Binding a small protein whose surface mixes charged and greasy side chains poses a chemical problem: a partner has to cover nonpolar patches while compensating any polar groups it takes out of water. The target here is translation initiation factor IF-1 from the Patescibacteria group, and the binder is a helical miniprotein of 92 residues. All structures and binding outcomes below come from computational prediction, not from measurement.

Target sequence: MSDQKQKEDGTIIDALPDTKFKVKLNDGREILAYLAGKMRINYIKVMIGDKVTLELSPDGTKGRIIFRK

Starting binder: SELEEIERAIRQAEYAIRRFEEFKRNGASKREMIIEILRLDELALKKGDLQVFDLFMEISSILGRRRPDLDEVIRQLRIILEILREARRRLQ

A model of the two together, with the target as the first chain:
Amino acid sequence: MSDQKQKEDGTIIDALPDTKFKVKLNDGREILAYLAGKMRINYIKVMIGDKVTLELSPDGTKGRIIFRK
Amino acid sequence: SELEEIERAIRQAEYAIRRFEEFKRNGASKREMIIEILRLDELALKKGDLQVFDLFMEISSILGRRRPDLDEVIRQLRIILEILREARRRLQ
Repeated sequence: MSDQKQKEDGTIIDALPDTKFKVKLNDGREILAYLAGKMRINYIKVMIGDKVTLELSPDGTKGRIIFRK
Repeated sequence: SELEEIERAIRQAEYAIRRFEEFKRNGASKREMIIEILRLDELALKKGDLQVFDLFMEISSILGRRRPDLDEVIRQLRIILEILREARRRLQ
């Protein structure tokens, strides 16, 4: 099926209030992202400059950060 | 099946609302709140609904605050539940 979640890599370029981030994807897009619950419960934090993997929203304009590289 | 997945997500959303009502009455750690949201988002985001994605993004924002507004979380959870119930109706 075509239900697979889209995953992309990117770099944190801004930290916003309330655990949101701006991420620049490897294709150049800048998207709004939030930290996935699994990272939060494991106390994994991200900072500007960190390389991350995201699950993208269905339209590709937002993301959920699932992994810090 | 898709219907079974939506039914599981509906049950989890109903449970999460009850848990957040309990958190209001009894207090809860931020970790307890995040775990309840994690269980639901793993089920509900499988459907790829953009509105549901946005609602979870908002819930994450609320829970990131020093003093989360749990009434607001419950309101967002109820919207997610309504969306899931509508999706179920469309599969029947």

The binder meets the target mainly through its second and third helices. Each trial makes substitutions in the parent sequence, the best binder up to that point, and is compared with it.

Trial 1 puts glutamate in place of Leu38, on the second helix, and predicted affinity is much higher. The leucine rests against target Gly37 and Lys38. Glutamate keeps that contact and adds a hydrogen bond to the Gly37 backbone and a salt bridge to target Arg64, which probably outweigh a lost hydrogen bond between binder Ser60 and target Arg40. Glu38 enters the parent sequence.

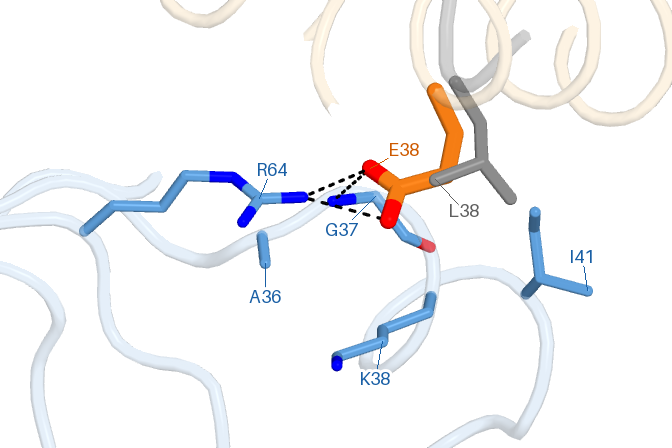
Glutamate in place of Leu38 near target Gly37, Lys38 and Arg64, with the old side chain gray, the new one orange and target residues blue. Here and below, any dashes link polar atoms that lie close in one sampled model; some don't hold up in repeat predictions, and the text doesn't count them.

Trial 2 combines alanine in place of Glu38 with leucine in place of Asp49. Computed binding goes down sharply. Alanine touches target Gly37 and Ile41 but can form neither the side-chain hydrogen bond nor the salt bridge, while loop position 49 only grazes target Pro58 with either residue. Losing the carboxylate is the likelier cause, though the pair is not separated.

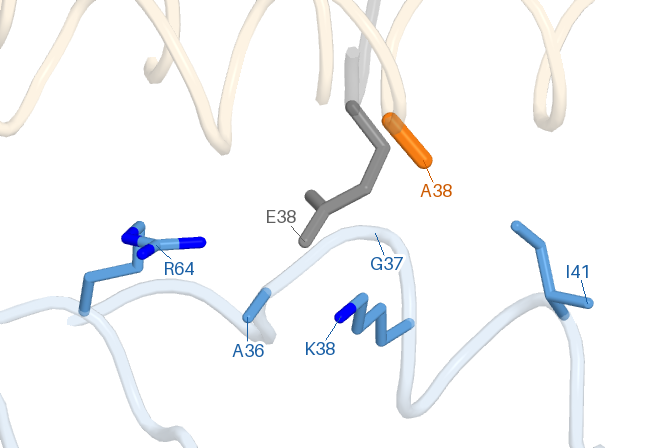
Alanine in place of Glu38, with target Gly37, Lys38, Ile41 and Arg64.

With tryptophan in place of Asp41, on the second helix, trial 3 has a strongly negative predicted effect. Aspartate hydrogen-bonds to target Tyr34 and pairs with Arg64. The indole lies against target Lys5 and Arg64 without either polar link, and binder Glu38 loses its packing against target Lys38, suggesting that the bulk disturbs neighboring contacts.

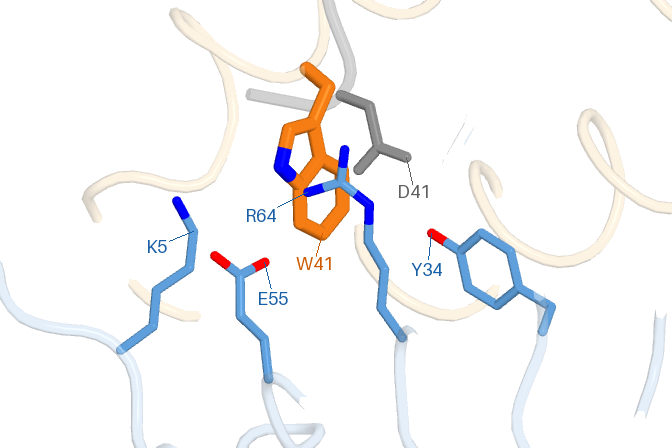
Tryptophan in place of Asp41, with target Lys5, Tyr34, Glu55 and Arg64.

Trial 4, valine in place of Arg31 and lysine in place of Ser60, is expected to hurt badly. In the parent, Arg31 lies against target Ile41 and hydrogen-bonds to its backbone, while Ser60 sits against target Tyr34. The variant cannot be placed reliably on the target. Valine's short reach, or a new positive charge near target Arg40, could be responsible.

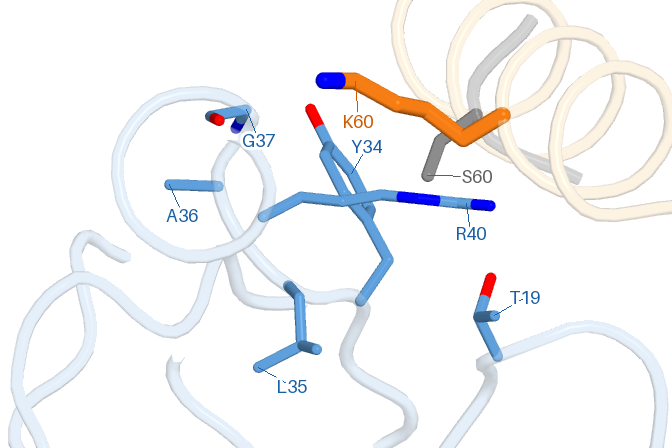
Lysine in place of Ser60, with target Tyr34, Gly37 and Arg40.

Trial 5 introduces phenylalanine in place of Met57 and arginine in place of Glu82, and computed binding goes up. On the third helix, Phe57 keeps methionine's contacts with target Leu32, Ala33, Tyr34 and Lys62, and also meets target Lys20 through packing and a backbone hydrogen bond. Binder Ser60 and Ser61 now bond to Lys20 too, with Ser61 leaving target Asp18. Position 82, on the fourth helix, has no lasting contact either way, so a better fit of the ring is the plausible, unisolated explanation. Both substitutions are kept.

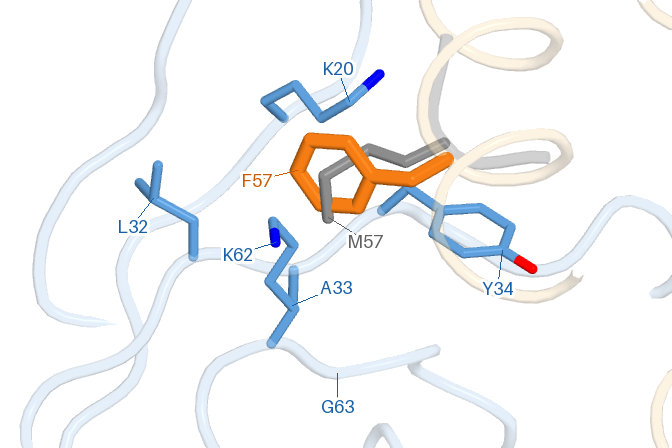
Phenylalanine in place of Met57, with target Lys20, Leu32, Ala33, Tyr34 and Lys62.

For leucine in place of Ile34 and asparagine in place of Asp54, in trial 6, predicted affinity is essentially unchanged. Leucine still touches target Arg40 and Ile41 but leaves Gly37, and asparagine turns a salt bridge with target Lys62 into a hydrogen bond. The charge at position 54 seems dispensable, unless opposing effects cancel. The parent sequence stays.

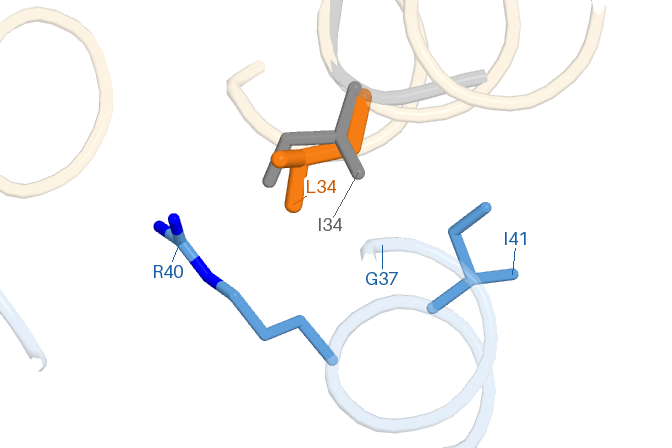
Leucine in place of Ile34, with target Gly37, Arg40 and Ile41.

Trial 7 pairs glutamate in place of Asp41 with isoleucine in place of Phe53. Predicted affinity is far lower. Glutamate preserves the links to target Tyr34 and Arg64. Phe53, on the third helix, nestles among target Tyr34, Leu56, Ser57, Pro58, Lys62, Gly63 and Arg64, of which isoleucine reaches only Ser57. Binder Arg65 also loses its salt bridge to target Asp18. The contacts point toward the missing ring as the main cost.

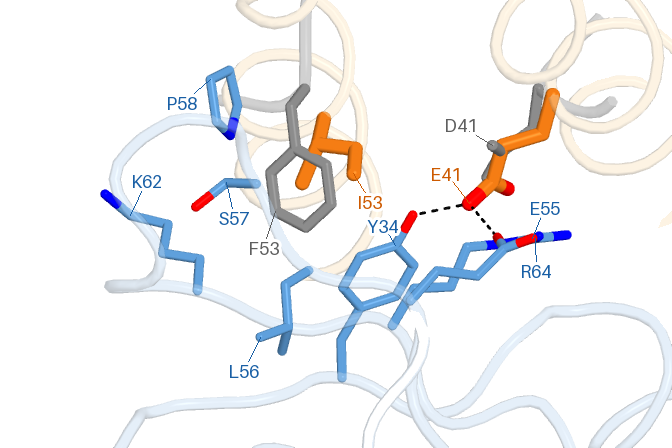
Isoleucine in place of Phe53 and glutamate in place of Asp41, with target Tyr34, Leu56, Ser57, Pro58, Lys62 and Arg64.

In trial 8, arginine in place of Glu42 and leucine in place of Arg65 send computed binding steeply down. Glu42, on the second helix, forms salt bridges with target Lys38 and Arg64, and Arg65, in a loop, pairs with target Asp18. Both replacements merely brush those partners. Broken ion pairs and a positive charge facing a basic patch could each contribute.

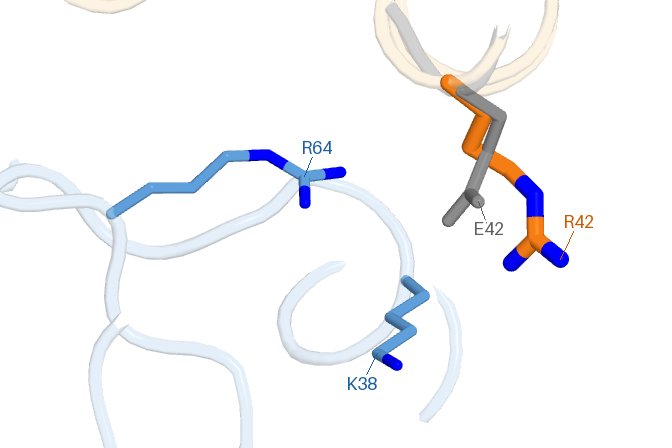
Arginine in place of Glu42, with target Lys38 and Arg64.

Trial 9 tests tyrosine in place of Lys30, on the second helix, and the predicted effect is strongly negative. The lysine sits near the like charge of target Arg40, so removing it might seem helpful. Tyrosine finds no stable partner, binder Arg31 loses its packing against target Ile41, and binder Ser60 gains a hydrogen bond to Arg40. These shifts do not clearly explain so large a loss.

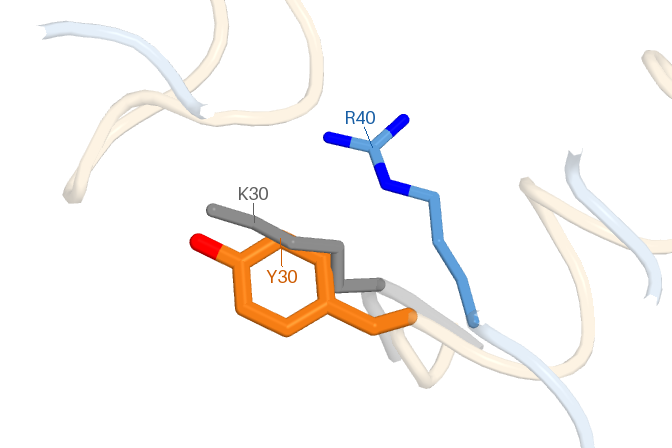
Tyrosine in place of Lys30, with target Arg40.

Tyrosine in place of Arg65, in trial 10, is expected to hurt. The ring lies against target Asp18 but cannot replace the salt bridge. As this substitution comes alone, it supports a preference for positive charge here.

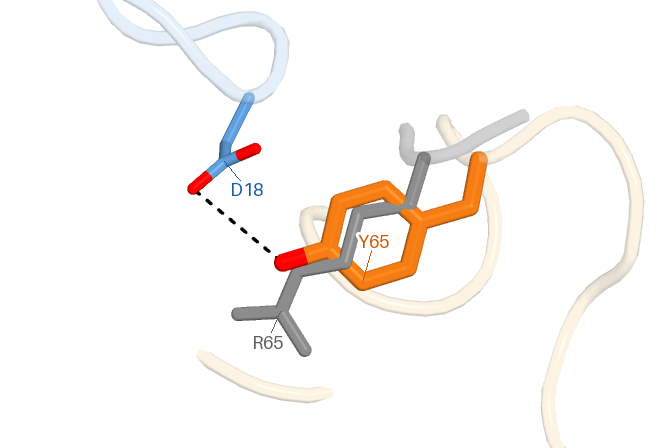
Tyrosine in place of Arg65, with target Asp18.

With alanine in place of Lys30, trial 11 gives lower predicted affinity. The like-charge approach to target Arg40 disappears, and alanine makes no persistent contact. Since small and large replacements both lose, lysine may contribute something the interface contacts do not show.

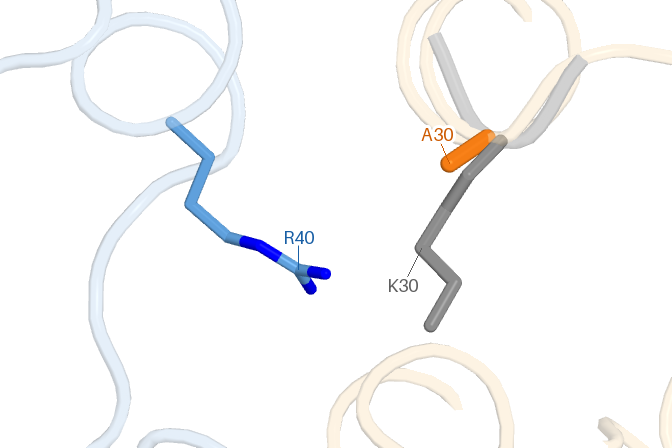
Alanine in place of Lys30, with target Arg40.

Trial 12 has leucine in place of Glu38 and histidine in place of Phe53. Computed binding drops a long way, and no dependable arrangement of the complex emerges. Leucine cannot make glutamate's polar links to target Gly37 and Arg64, and the smaller, more polar histidine may fill the site beside target Tyr34 poorly. Its own share is unknown.

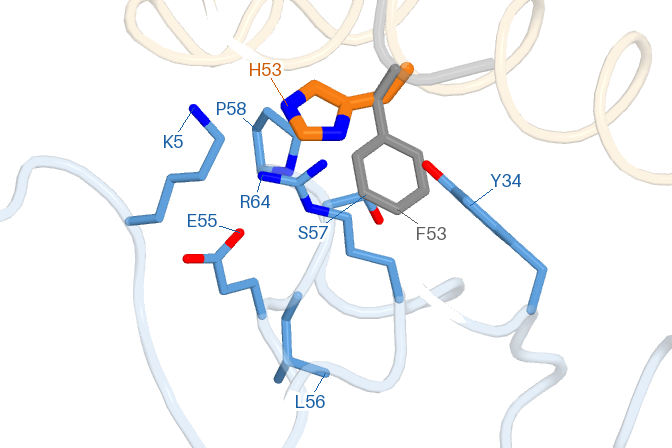
Histidine in place of Phe53, with target Tyr34, Leu56, Ser57, Pro58 and Arg64.

In trial 13, tryptophan in place of Phe57 and leucine in place of Ser60 have a large negative predicted effect. The binder's position again becomes uncertain. Both parent residues touch target Lys20 and Tyr34, so enlarging them together may crowd that surface, and leucine lacks a hydroxyl to bond with Lys20.

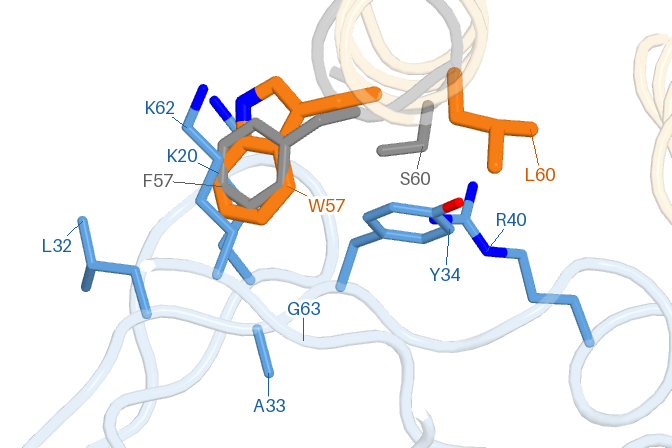
Tryptophan in place of Phe57 and leucine in place of Ser60, with target Lys20, Leu32, Tyr34 and Arg40.

Trial 14 brings serine in place of Asp41 and methionine in place of Asp54, and predicted affinity is higher. Serine gives up the hydrogen bond to target Tyr34 and the salt bridge to Arg64, while methionine trades an ion pair with target Lys62 for packing against it. The contacts alone do not explain the gain. Binder Glu38 and Glu42 may already satisfy Arg64, and methionine may suit the hydrocarbon stem of Lys62. This also suggests that tryptophan's trouble at position 41 is bulk more than lost charge. The pair joins the parent sequence.

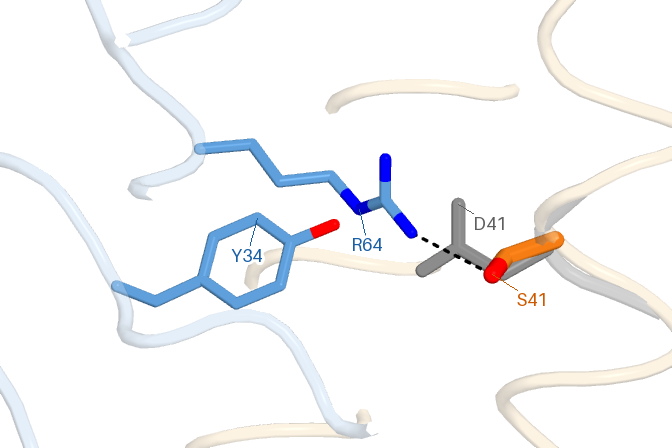
Serine in place of Asp41, with target Tyr34 and Arg64.

Asparagine in place of Asp49, in trial 15, leaves computed binding about level. Both side chains only skim target Pro58, consistent with this loop charge mattering little. The parent keeps aspartate.

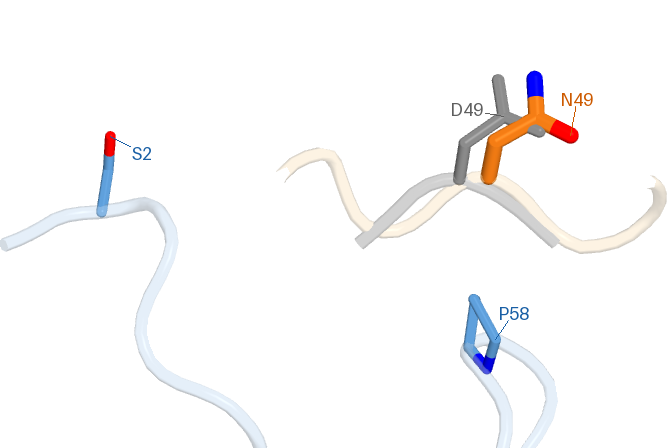
Asparagine in place of Asp49, with target Ser2 and Pro58.

Trial 16 sets tryptophan in place of Leu45 and phenylalanine in place of Arg65, a combination expected to hurt greatly. No trustworthy binding geometry results. Leu45, on the second helix, leans against target Arg64, where an indole may not fit, and phenylalanine cannot form an ion pair with target Asp18.

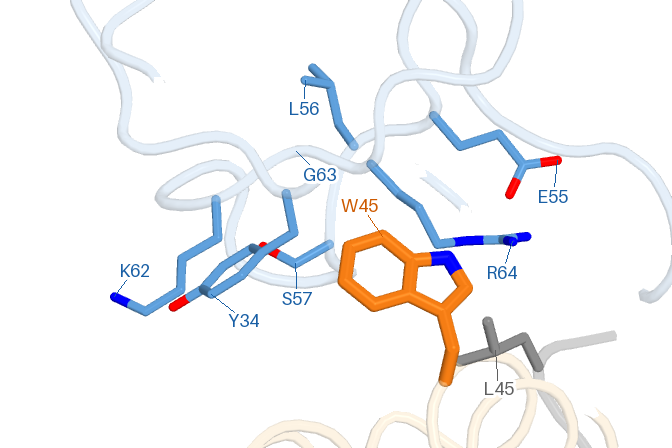
Tryptophan in place of Leu45, with target Tyr34, Glu55 and Arg64.

Trial 17 uses lysine in place of Arg39 and isoleucine in place of Lys47, both on the second helix. The predicted effect is positive. Position 39 has no sustained target contact before or after, and isoleucine loses a faint approach to target Ser2. The contacts offer no explanation, so the benefit may be indirect. Both substitutions are carried forward.

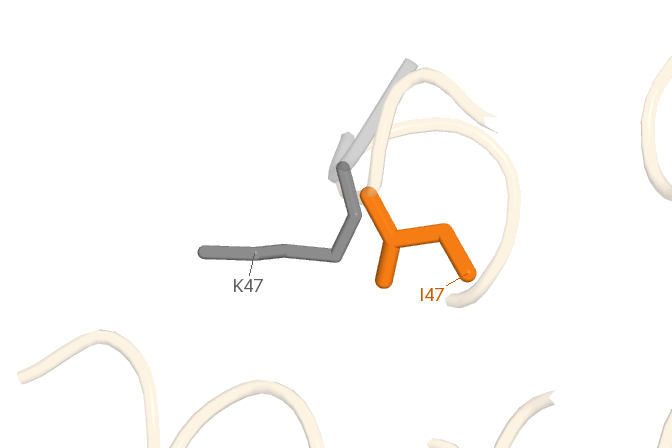
Isoleucine in place of Lys47, with no target residue close enough to be drawn.

The best design overall is that of trial 17, carrying Glu38, Lys39, Ser41, Ile47, Met54, Phe57 and Arg82. Its predicted affinity is far higher than that of the starting binder, and its interface is modelled with confidence.

Final binder: SELEEIERAIRQAEYAIRRFEEFKRNGASKREMIIEIEKLSELALKIGDLQVFMLFFEISSILGRRRPDLDEVIRQLRIILRILREARRRLQ

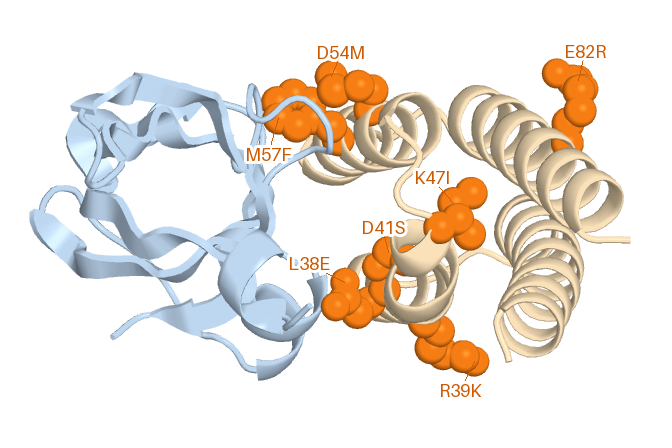
The whole final complex, with the target pale blue, the binder pale orange and side chains that differ from the start as orange spheres.

Against this target, the predictions favor acidic side chains at binder positions 38 and 42, facing target Lys38 and Arg64, with the clearest evidence for Glu38, which also bonds to the target's Gly37 backbone. They favor phenylalanines at positions 53 and 57 on the surface around target Tyr34 and Lys62, although both are varied only alongside other substitutions. Binder serines at 60 and 61 supply hydrogen bonds to target Lys20. At the edges, binder Arg31 holds target Ile41, Arg65 pairs with target Asp18, and aliphatic residues at 34 and 45 cover target Ile41 and Arg64 respectively.

Not every salt bridge is needed, since a small polar residue at binder position 41 together with methionine at 54 is preferred to aspartate at both. The predictions argue against tryptophan at 41, replacing Lys30 with alanine or tyrosine, and giving up the charge at 38 or 65. With less certainty, because the substitutions come in pairs, they also disfavor a positive charge at 42, smaller side chains at 31 or 53, and added bulk at 45, 57 or 60.